The target is CheW from Xanthomonas perforans, an adaptor protein of bacterial chemotaxis. The site is a long stretch of its surface, with exposed strand edges and hydrophobic patches bordered by loops. A 63-residue minibinder lies along it with an opening loop, a long helix and a pair of strands.

Target sequence: LDVMPGDADVAAQYLTFQLDGETFATSILGIREIIQYRAPTPVPSMPDCVRGVINLRGAVVPVVDLQSRLGRADSTIGKRSCIVIVASEQAQGTQVIGVLVDAVNAVIEQAEQDIEAA

Starting binder: MKIKFLSIKEIYKILNKDISYFVSKYKKNKKELEELVANEDKGYIRLRIKSGGDVEIAEDEQQ

In silico complex, binder last:
């Protein structure tokens, strides 16, 4: 691309979100949408971190508790709780999940050169 | 720095066994799982990113 080698202003955008009082950031490129929390439908015999499923425009999407898999307490639902819908291209096709987060704060930009690669 | 970067790839790696378990159960019980949520309220509230990076509610609650 004629404009982007080393150009800080076209840097990746990151969604910042809260888990257990800490701020995390992830690239928005894999994020499909963010929805306000609503209780997913429990599915019998699932791991505890799979809180349940939701019907997202006809698709059955699991809602998963990332916080508990980071070695922390199970997520507590609050007024700011959200489900971040993400997708990843895997060898077996696209896998869509809903990641339960305590809150979504903002989207930030971080230039490639600001990542302190040198 | 207070912000912890966690890529989508890392999120899927952390959750890999849980996702795989769900996918396997869904494949074996597709009709049952689809029926389980068939009567679910399909409305949800989306958030959008504003100019300047802040996040706000994109739509009112839909029922």
């Amino acid at each position: 691309l004629d404009v982007m080698p080393g150009d800080a202003d076209v840097a990746a955008q990151y969604l910042t979100f809260q888990l257990d009082g800490e701020t995390f950031a992830t690239s928005i490129l894999g994020i499909r949408e963010i929805i306000q929390y609503r209780a997913p439908t429990p599915v019998p015999s699932m791991p505890d971190c799979v809180r349940g499923v939701i019907n997202l425009r006809g698709a059955v999407v699991p809602v998963v508790d990332l916080q508990s898999r980071l070695g922390r307490a199970d997520s507590t639902i609050g007024k700011r709780s959200c489900i971040v819908i993400v997708a990843s291209e895997q060898a077996q096709g696209t896998q869509v999940i809903g990641v339960l987060v305590d809150a979504v704060n903002a989207v930030i930009e971080q230039a490639e050169q600001d990542i302190e690669a040198a | 720095m207070k912000i912890k970067f966690l890529s989508i790839k890392e999120i899927y790696k952390i959750l890999n066994k849980d996702i795989s378990y769900f996918v396997s159960k869904y494949k074996k019980n597709k009709k049952e799982l689809e029926e389980l949520v068939a009567n679910e309220d399909k409305g949800y509230i989306r958030l959008r990113i504003k100019s300047g990076g802040d996040v706000e509610i994109a739509e009112d609650e839909q029922q």

All structures and outcomes here are computed predictions, not measurements. Each variant is compared with its parent, the best design so far.

## Positions 4, 46 and 47

The binder's Lys4 pairs with the target's Glu22 but lies near its Arg72. Binder Arg46 sits near target Arg57, and binder Leu47 rests on target Ile34. Would you expect K4V/R46Y/L47Y to strengthen, weaken or preserve binding?

It strengthens binding, by this estimate, and the variant becomes the parent. Val4 gives up the salt bridge but keeps the backbone hydrogen bonds. Tyr46 hydrogen-bonds to target Arg57, and Tyr47 spreads across target Ile34, Ile35, Gln36, Cys82 and Val104. Less charge repulsion and more buried surface probably both help.

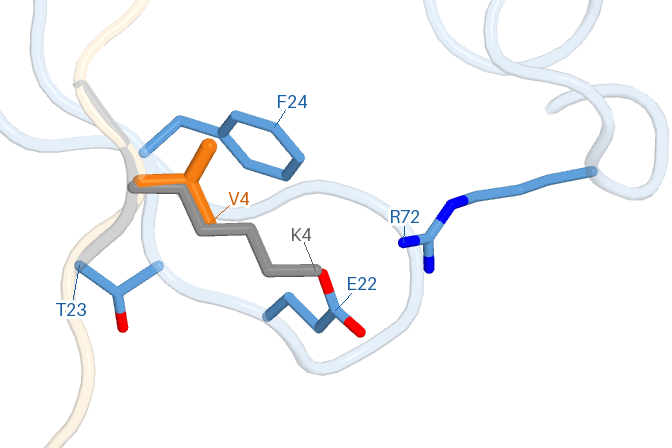
K4V beside target Glu22, Phe24 and Arg72, with the old side chain gray, the new one orange and target residues blue. Each close-up shows one of several predicted models, with close polar atoms joined by dashes; the text goes by what most predictions agree on, which may be fewer bonds.

## Positions 5, 22 and 33

Binder Phe5 touches target Tyr14, Ala25 and Gln110. In the helix, Phe22 covers target Met46, Val53, Val60 and Pro62, and Leu33 meets target Val43. If the binder carried F5W/F22L/L33V, would binding get stronger?

No, it is predicted to weaken greatly. Trp5 adds target Ile115 and Val33 keeps its partner, but Leu22 trades target Val53 and Val60 for Val50. Leucine may fill this hydrophobic patch less well than a ring.

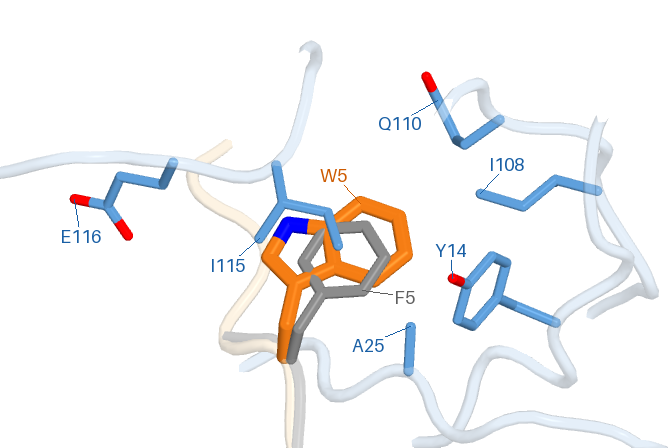
F5W with target Tyr14, Ala25, Gln110 and Ile115.

## Positions 1, 36 and 43

Binder Met1 grazes target Thr23, Leu36 leans on target Thr41, and Gly43 makes a backbone hydrogen bond to target Arg38. Does the binder do better with M1V/L36Y/G43Q?

No, it is predicted to bind worse. Tyr36 additionally reaches target Val43 and Pro44, and the other contacts persist, so the contacts do not explain the loss.

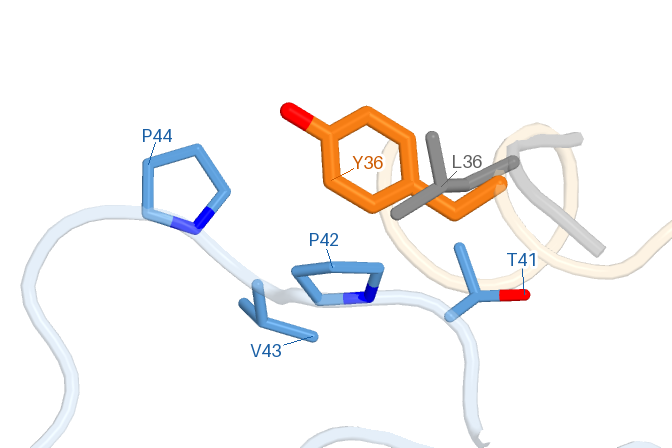
L36Y with target Thr41, Val43 and Pro44.

## Positions 16, 54, 55 and 62

Binder Val55 lies against target Val104, Asn105 and Ala106, while Asn16, Asp54 and Gln62 make little or no contact. What is your estimate for N16D/D54K/V55I/Q62N?

Binding is preserved, by this estimate, and the parent stays. Ile55 keeps the same partners, and the other new side chains have no steady contact, which likely explains why their charges matter little.

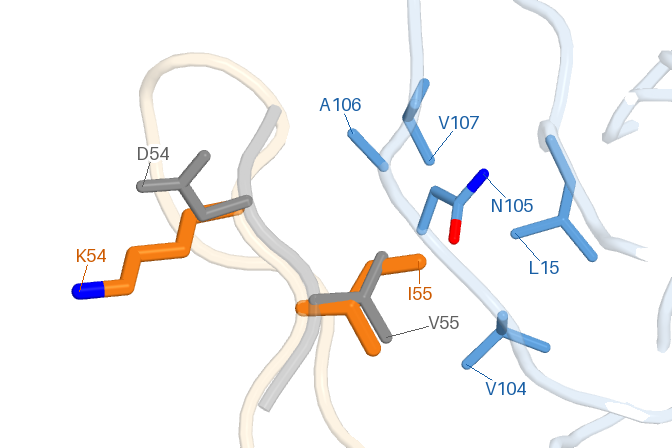
V55I and D54K near target Val104, Asn105 and Ala106.

## Positions 26, 47 and 55

Binder Tyr26 touches target Val60, while Tyr47 and Val55 cover the strand surface around target Ile34 and Val104. Would Y26F/Y47Q/V55A make binding stronger?

No, it is predicted to weaken instead. Phe26 keeps its contact, but Gln47 retains only target Ile34, and Ala55 just brushes target Asn105. Uncovering these strands is the likely cost.

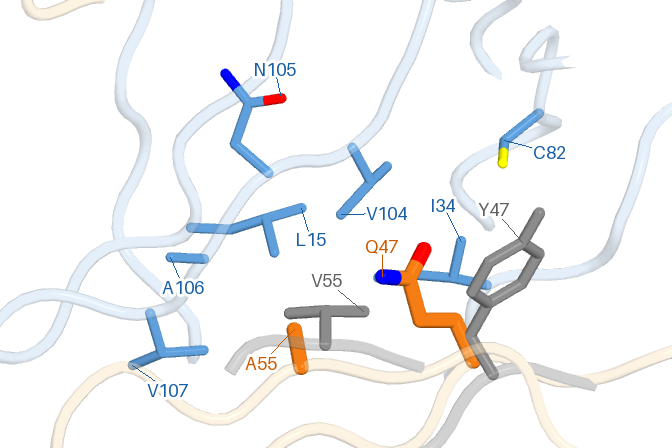
Y47Q and V55A with target Ile34, Cys82, Val104 and Asn105.

## Positions 14, 19 and 21

Binder Ile14 meets target Leu66 and Arg69, and Ile19 meets target Gln95 and Ile97. Binder Tyr21 lies over target Met46 and Pro47 and hydrogen-bonds to the Ser45 backbone. Does the binder hold better with I14R/I19F/Y21K?

No, far worse in the prediction. Phe19 keeps its partners, but Arg14 leaves target Leu66, Lys21 retains only target Pro47, and binder Tyr12 loses target Val86 and Ala87. Charged side chains probably suit these greasy surfaces poorly.

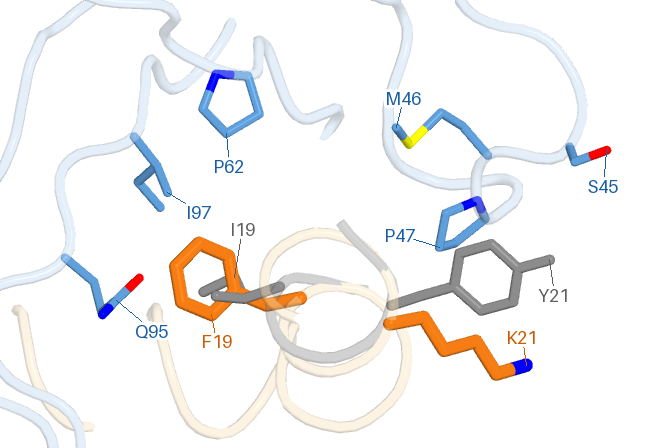
I19F and Y21K with target Met46, Pro47, Gln95 and Ile97.

## Positions 6, 15, 22 and 46

Binder Leu6 rests on target Phe24, Leu15 on target Val64, Leu66 and Arg69, and Phe22 on the patch around target Val53. Binder Tyr46 bonds to target Arg57. Does L6I/L15M/F22Y/Y46R strengthen, weaken or preserve binding?

It weakens binding, by this estimate. Ile6 and Met15 keep the old contacts, while Tyr22 loses target Val60. Arg46 pairs with target Glu33 but again faces Arg57, and binder Tyr44 loses target Asn55 and Leu56. The repulsion or the new hydroxyl could be responsible.

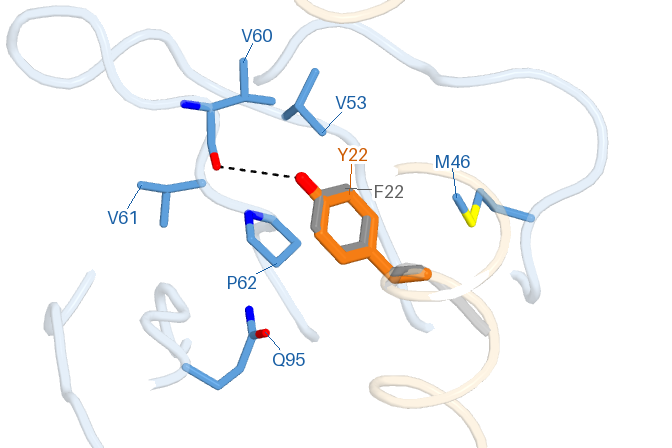
F22Y with target Met46, Val53, Val60 and Pro62.

## Positions 12 and 47

Binder Tyr12 lies against target Val86, Ala87, Ser88, Gln95 and Ile97, hydrogen-bonding to the backbone there. Binder Tyr47 covers the strands around target Ile34. If the binder carried Y12S/Y47S, would binding get stronger?

No, the prediction is weaker binding. Ser12 has only a hydrogen bond to target Ser88, and Ser47 reaches only target Ile34. Small polar groups apparently cannot replace the surface these rings bury.

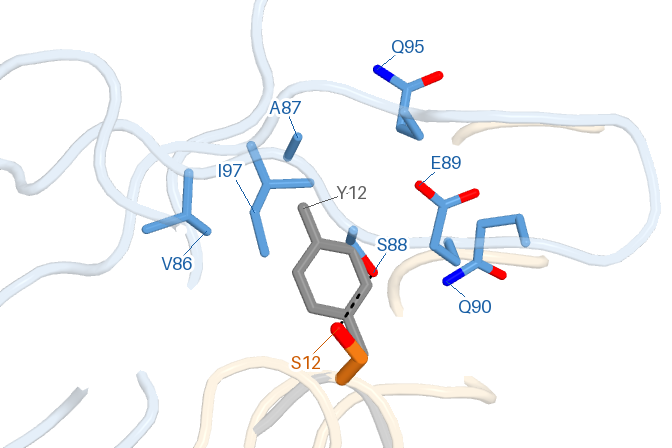
Y12S with target Val86, Ser88, Gln95 and Ile97.

## Positions 8, 14, 15 and 57

Binder Ile8 touches target Thr26 and Val86, Ile14 and Leu15 share target Leu66 and Arg69, and Ile57 skims target Gln36. Does the binder bind better with I8Q/I14V/L15E/I57S?

No, it is predicted to do far worse, and the complex is too uncertain for new contacts to be read. Putting polar and charged groups on the helix's hydrophobic face is a plausible cause.

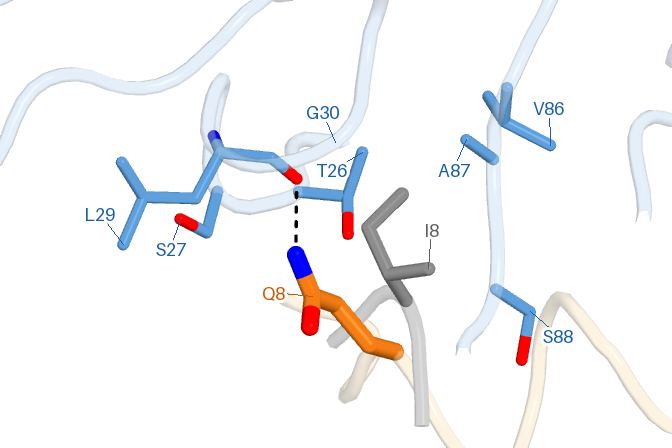
I8Q near target Thr26, Gly30 and Val86.

## Positions 18, 22 and 54

Binder Asp18 touches target Cys49 and forms a salt bridge with Arg69. Binder Phe22 fills the patch around target Val53, and Asp54 hardly reaches the target. Which way would you estimate D18L/F22M/D54S moves binding?

It weakens binding greatly, by this estimate. Leu18 touches target Pro47, Val50 and Arg69 but cannot pair charges, and Met22 loses target Val53 and Val60. Either loss could matter, whereas Ser54 makes no steady contact.

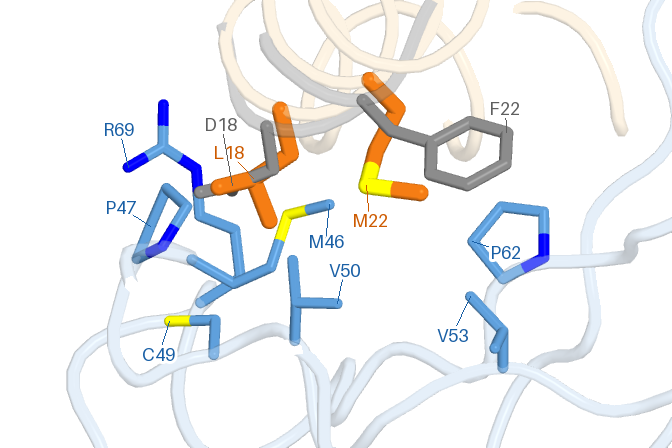
F22M and D18L with target Met46, Val50, Val53 and Arg69.

## Positions 3, 4, 5 and 22

Binder Ile3, Val4 and Phe5 run along the target strand from Thr23 to Ala25, and Phe22 sits by target Val53. With I3V/V4I/F5Y/F22V, would binding get stronger?

No, it is expected to weaken. Ile4 adds target Glu22, but Val3 loses target Ala25, Tyr5 loses target Gln110, and Val22 loses target Val53 and Val60. The shared theme suggests that position 22 needs its ring, though the other swaps may contribute.

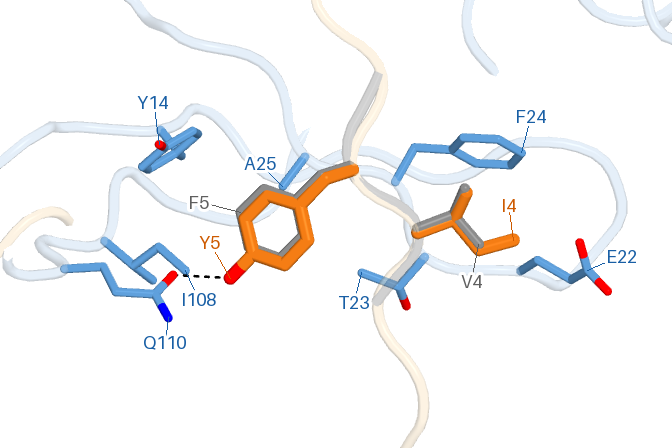
V4I and F5Y with target Tyr14, Glu22, Phe24 and Ala25.

## Positions 12 and 40

Binder Tyr12 hydrogen-bonds to the target backbone at Val86, Ser88 and Gln95, and Glu40 to the backbone of target Asn55. Does the binder bind better with Y12F/E40K?

Yes, it is predicted to bind better, and this becomes the parent. Phe12 loses the hydrogen bonds yet keeps all the packing, suggesting that the ring is what counts. Lys40 bonds to target Arg38 and Thr41, and binder Asp41 and Lys42 gain contacts. Either swap may supply the gain.

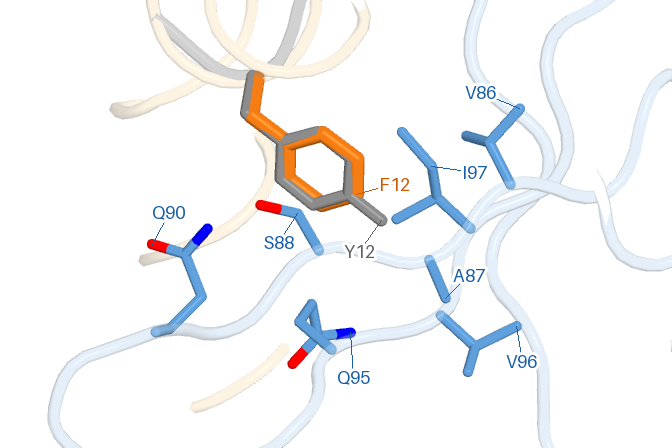
Y12F with target Val86, Ala87, Ser88, Gln95 and Ile97.

## Positions 8, 26, 54 and 55

Binder Ile8 touches target Thr26 and Val86, Tyr26 covers target Val60, Asp54 has no steady partner, and Val55 lies by target Val104. Would you expect I8V/Y26D/D54E/V55I to strengthen, weaken or preserve binding?

It weakens binding sharply, by this estimate. Val8 shifts toward target Gly30, and positions 54 and 55 change little. Asp26 loses hold of target Val60, making this exchange of a ring for a charge the likeliest cause.

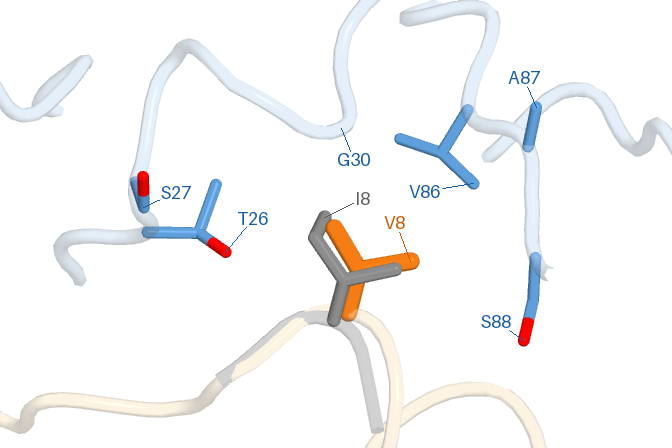
I8V with target Thr26, Gly30 and Val86.

## Positions 3, 7, 8 and 54

Binder Ile3 touches target Thr23 and Ala25. Ser7 grazes target Thr26, to which Ile8 makes a backbone hydrogen bond, and Asp54 is free. If the binder carried I3Y/S7H/I8L/D54F, would binding get stronger?

No, it is predicted to weaken. Tyr3 adds target Thr16 and Ile108, while His7 and Phe54 hardly engage. Leu8 moves from target Thr26 to Gly30, and binder Ile14 loses target Leu66. The contacts single out no cause.

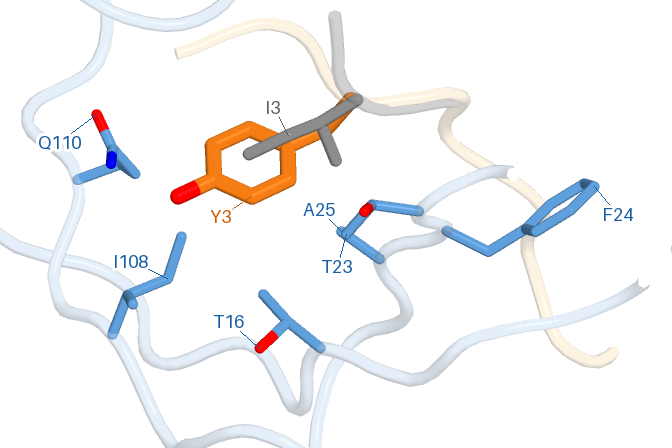
I3Y with target Thr16, Thr23, Ala25 and Ile108.

## Positions 1, 2, 8 and 21

Binder Met1 and Lys2 only brush target Thr23, Ile8 meets target Thr26 and Val86, and Tyr21 bonds to the backbone of target Ser45. Does the binder do better with M1Q/K2N/I8V/Y21F?

Yes, predicted binding improves, and this becomes the parent. Gln1 and Asn2 make little contact, and Val8 touches target Gly30 and Val86. Phe21 lies against target Ser45, Met46 and Pro47, so this hydroxyl also seems dispensable. No one swap can be credited, but Val8 is evidently tolerated.

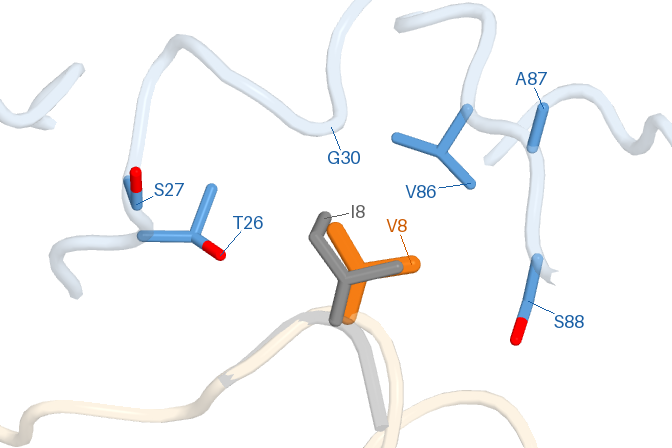
I8V beside target Thr26, Gly30 and Val86.

## Positions 6, 12, 44 and 49

Binder Leu6 touches target Phe24, Phe12 sits by target Val86 and Ile97, and Ile49 meets target Val107. Binder Tyr44 spans target Ile35, Arg38, Ile54, Asn55 and Leu56. What is your estimate for L6F/F12M/Y44S/I49M?

Binding weakens greatly, by this estimate. Phe6 adds target Leu70, but Met12 loses target Ala87 and Gln95, Ser44 has no lasting contact, and Met49 only skims the surface. Removing both aromatic anchors probably dominates.

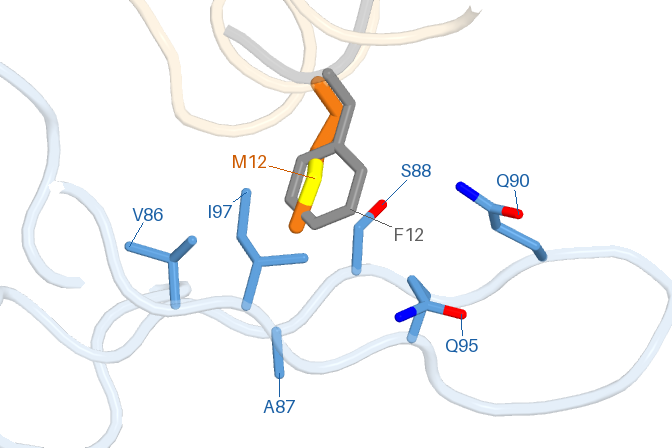
F12M with target Val86, Ala87, Gln95 and Ile97.

## Positions 22 and 40

Binder Phe22 now touches target Met46, Val53 and Pro62, and Lys40 hydrogen-bonds to target Thr41. Would F22Y/K40E make binding stronger?

No, it is predicted to weaken instead, though both new residues keep the same contacts. The hydroxyl may be unwelcome in a hydrophobic patch, or lysine may suit position 40 better; the contacts cannot decide.

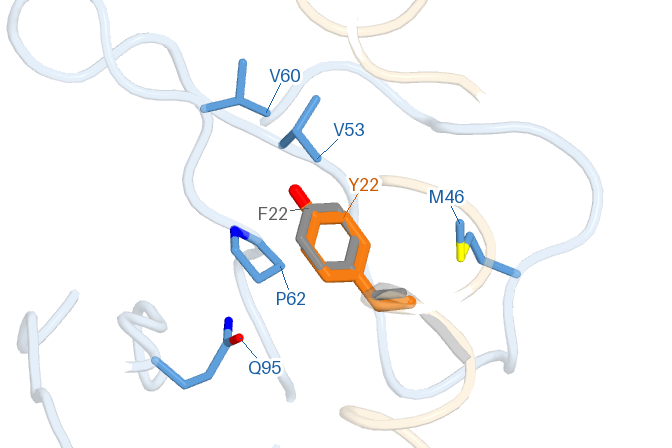
F22Y beside target Met46, Val53 and Pro62.

## The resulting design

The best design carries M1Q/K2N/K4V/I8V/Y12F/Y21F/E40K/R46Y/L47Y. It is predicted to bind far better than the start, with a confidently modelled interface.

Final binder: QNIVFLSVKEIFKILNKDISFFVSKYKKNKKELEELVANKDKGYIYYRIKSGGDVEIAEDEQQ

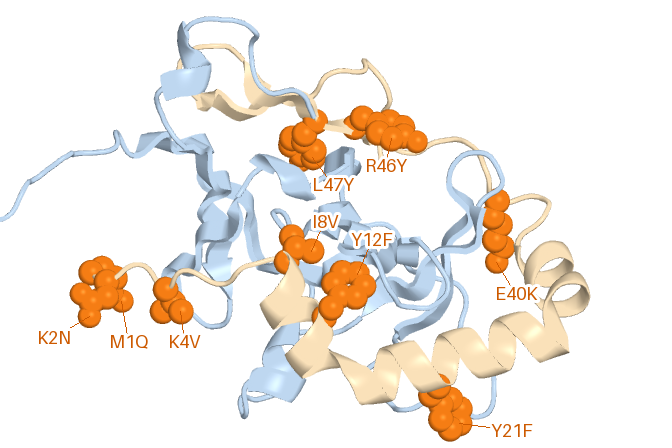
The final complex, with the target pale blue, the binder pale orange and side chains that differ from the start as orange spheres.

## What CheW wants

The predictions favor a hydrophobic helix face flanked by backbone pairing, from binder positions 4 and 6 to target Thr23, Ala25 and Thr26, and from binder 45, 47 and 53 to target Gln36, Ile34 and Val107.

Along the binder's helix, they favor phenylalanine at 12, 21 and 22, a ring at 26, aliphatic side chains at 8, 14 and 15, and aspartate at 18 facing target Arg69. Farther on, they favor tyrosines at binder 44, 46 and 47, valine or isoleucine at 55, and perhaps lysine at 40.

They disfavor shrinking the aromatic anchors, putting charges on hydrophobic patches, and placing a positive side chain near target Arg57. Every variant that replaces binder Phe22 fares worse. Since swaps always come in groups, these preferences for single positions remain inferences.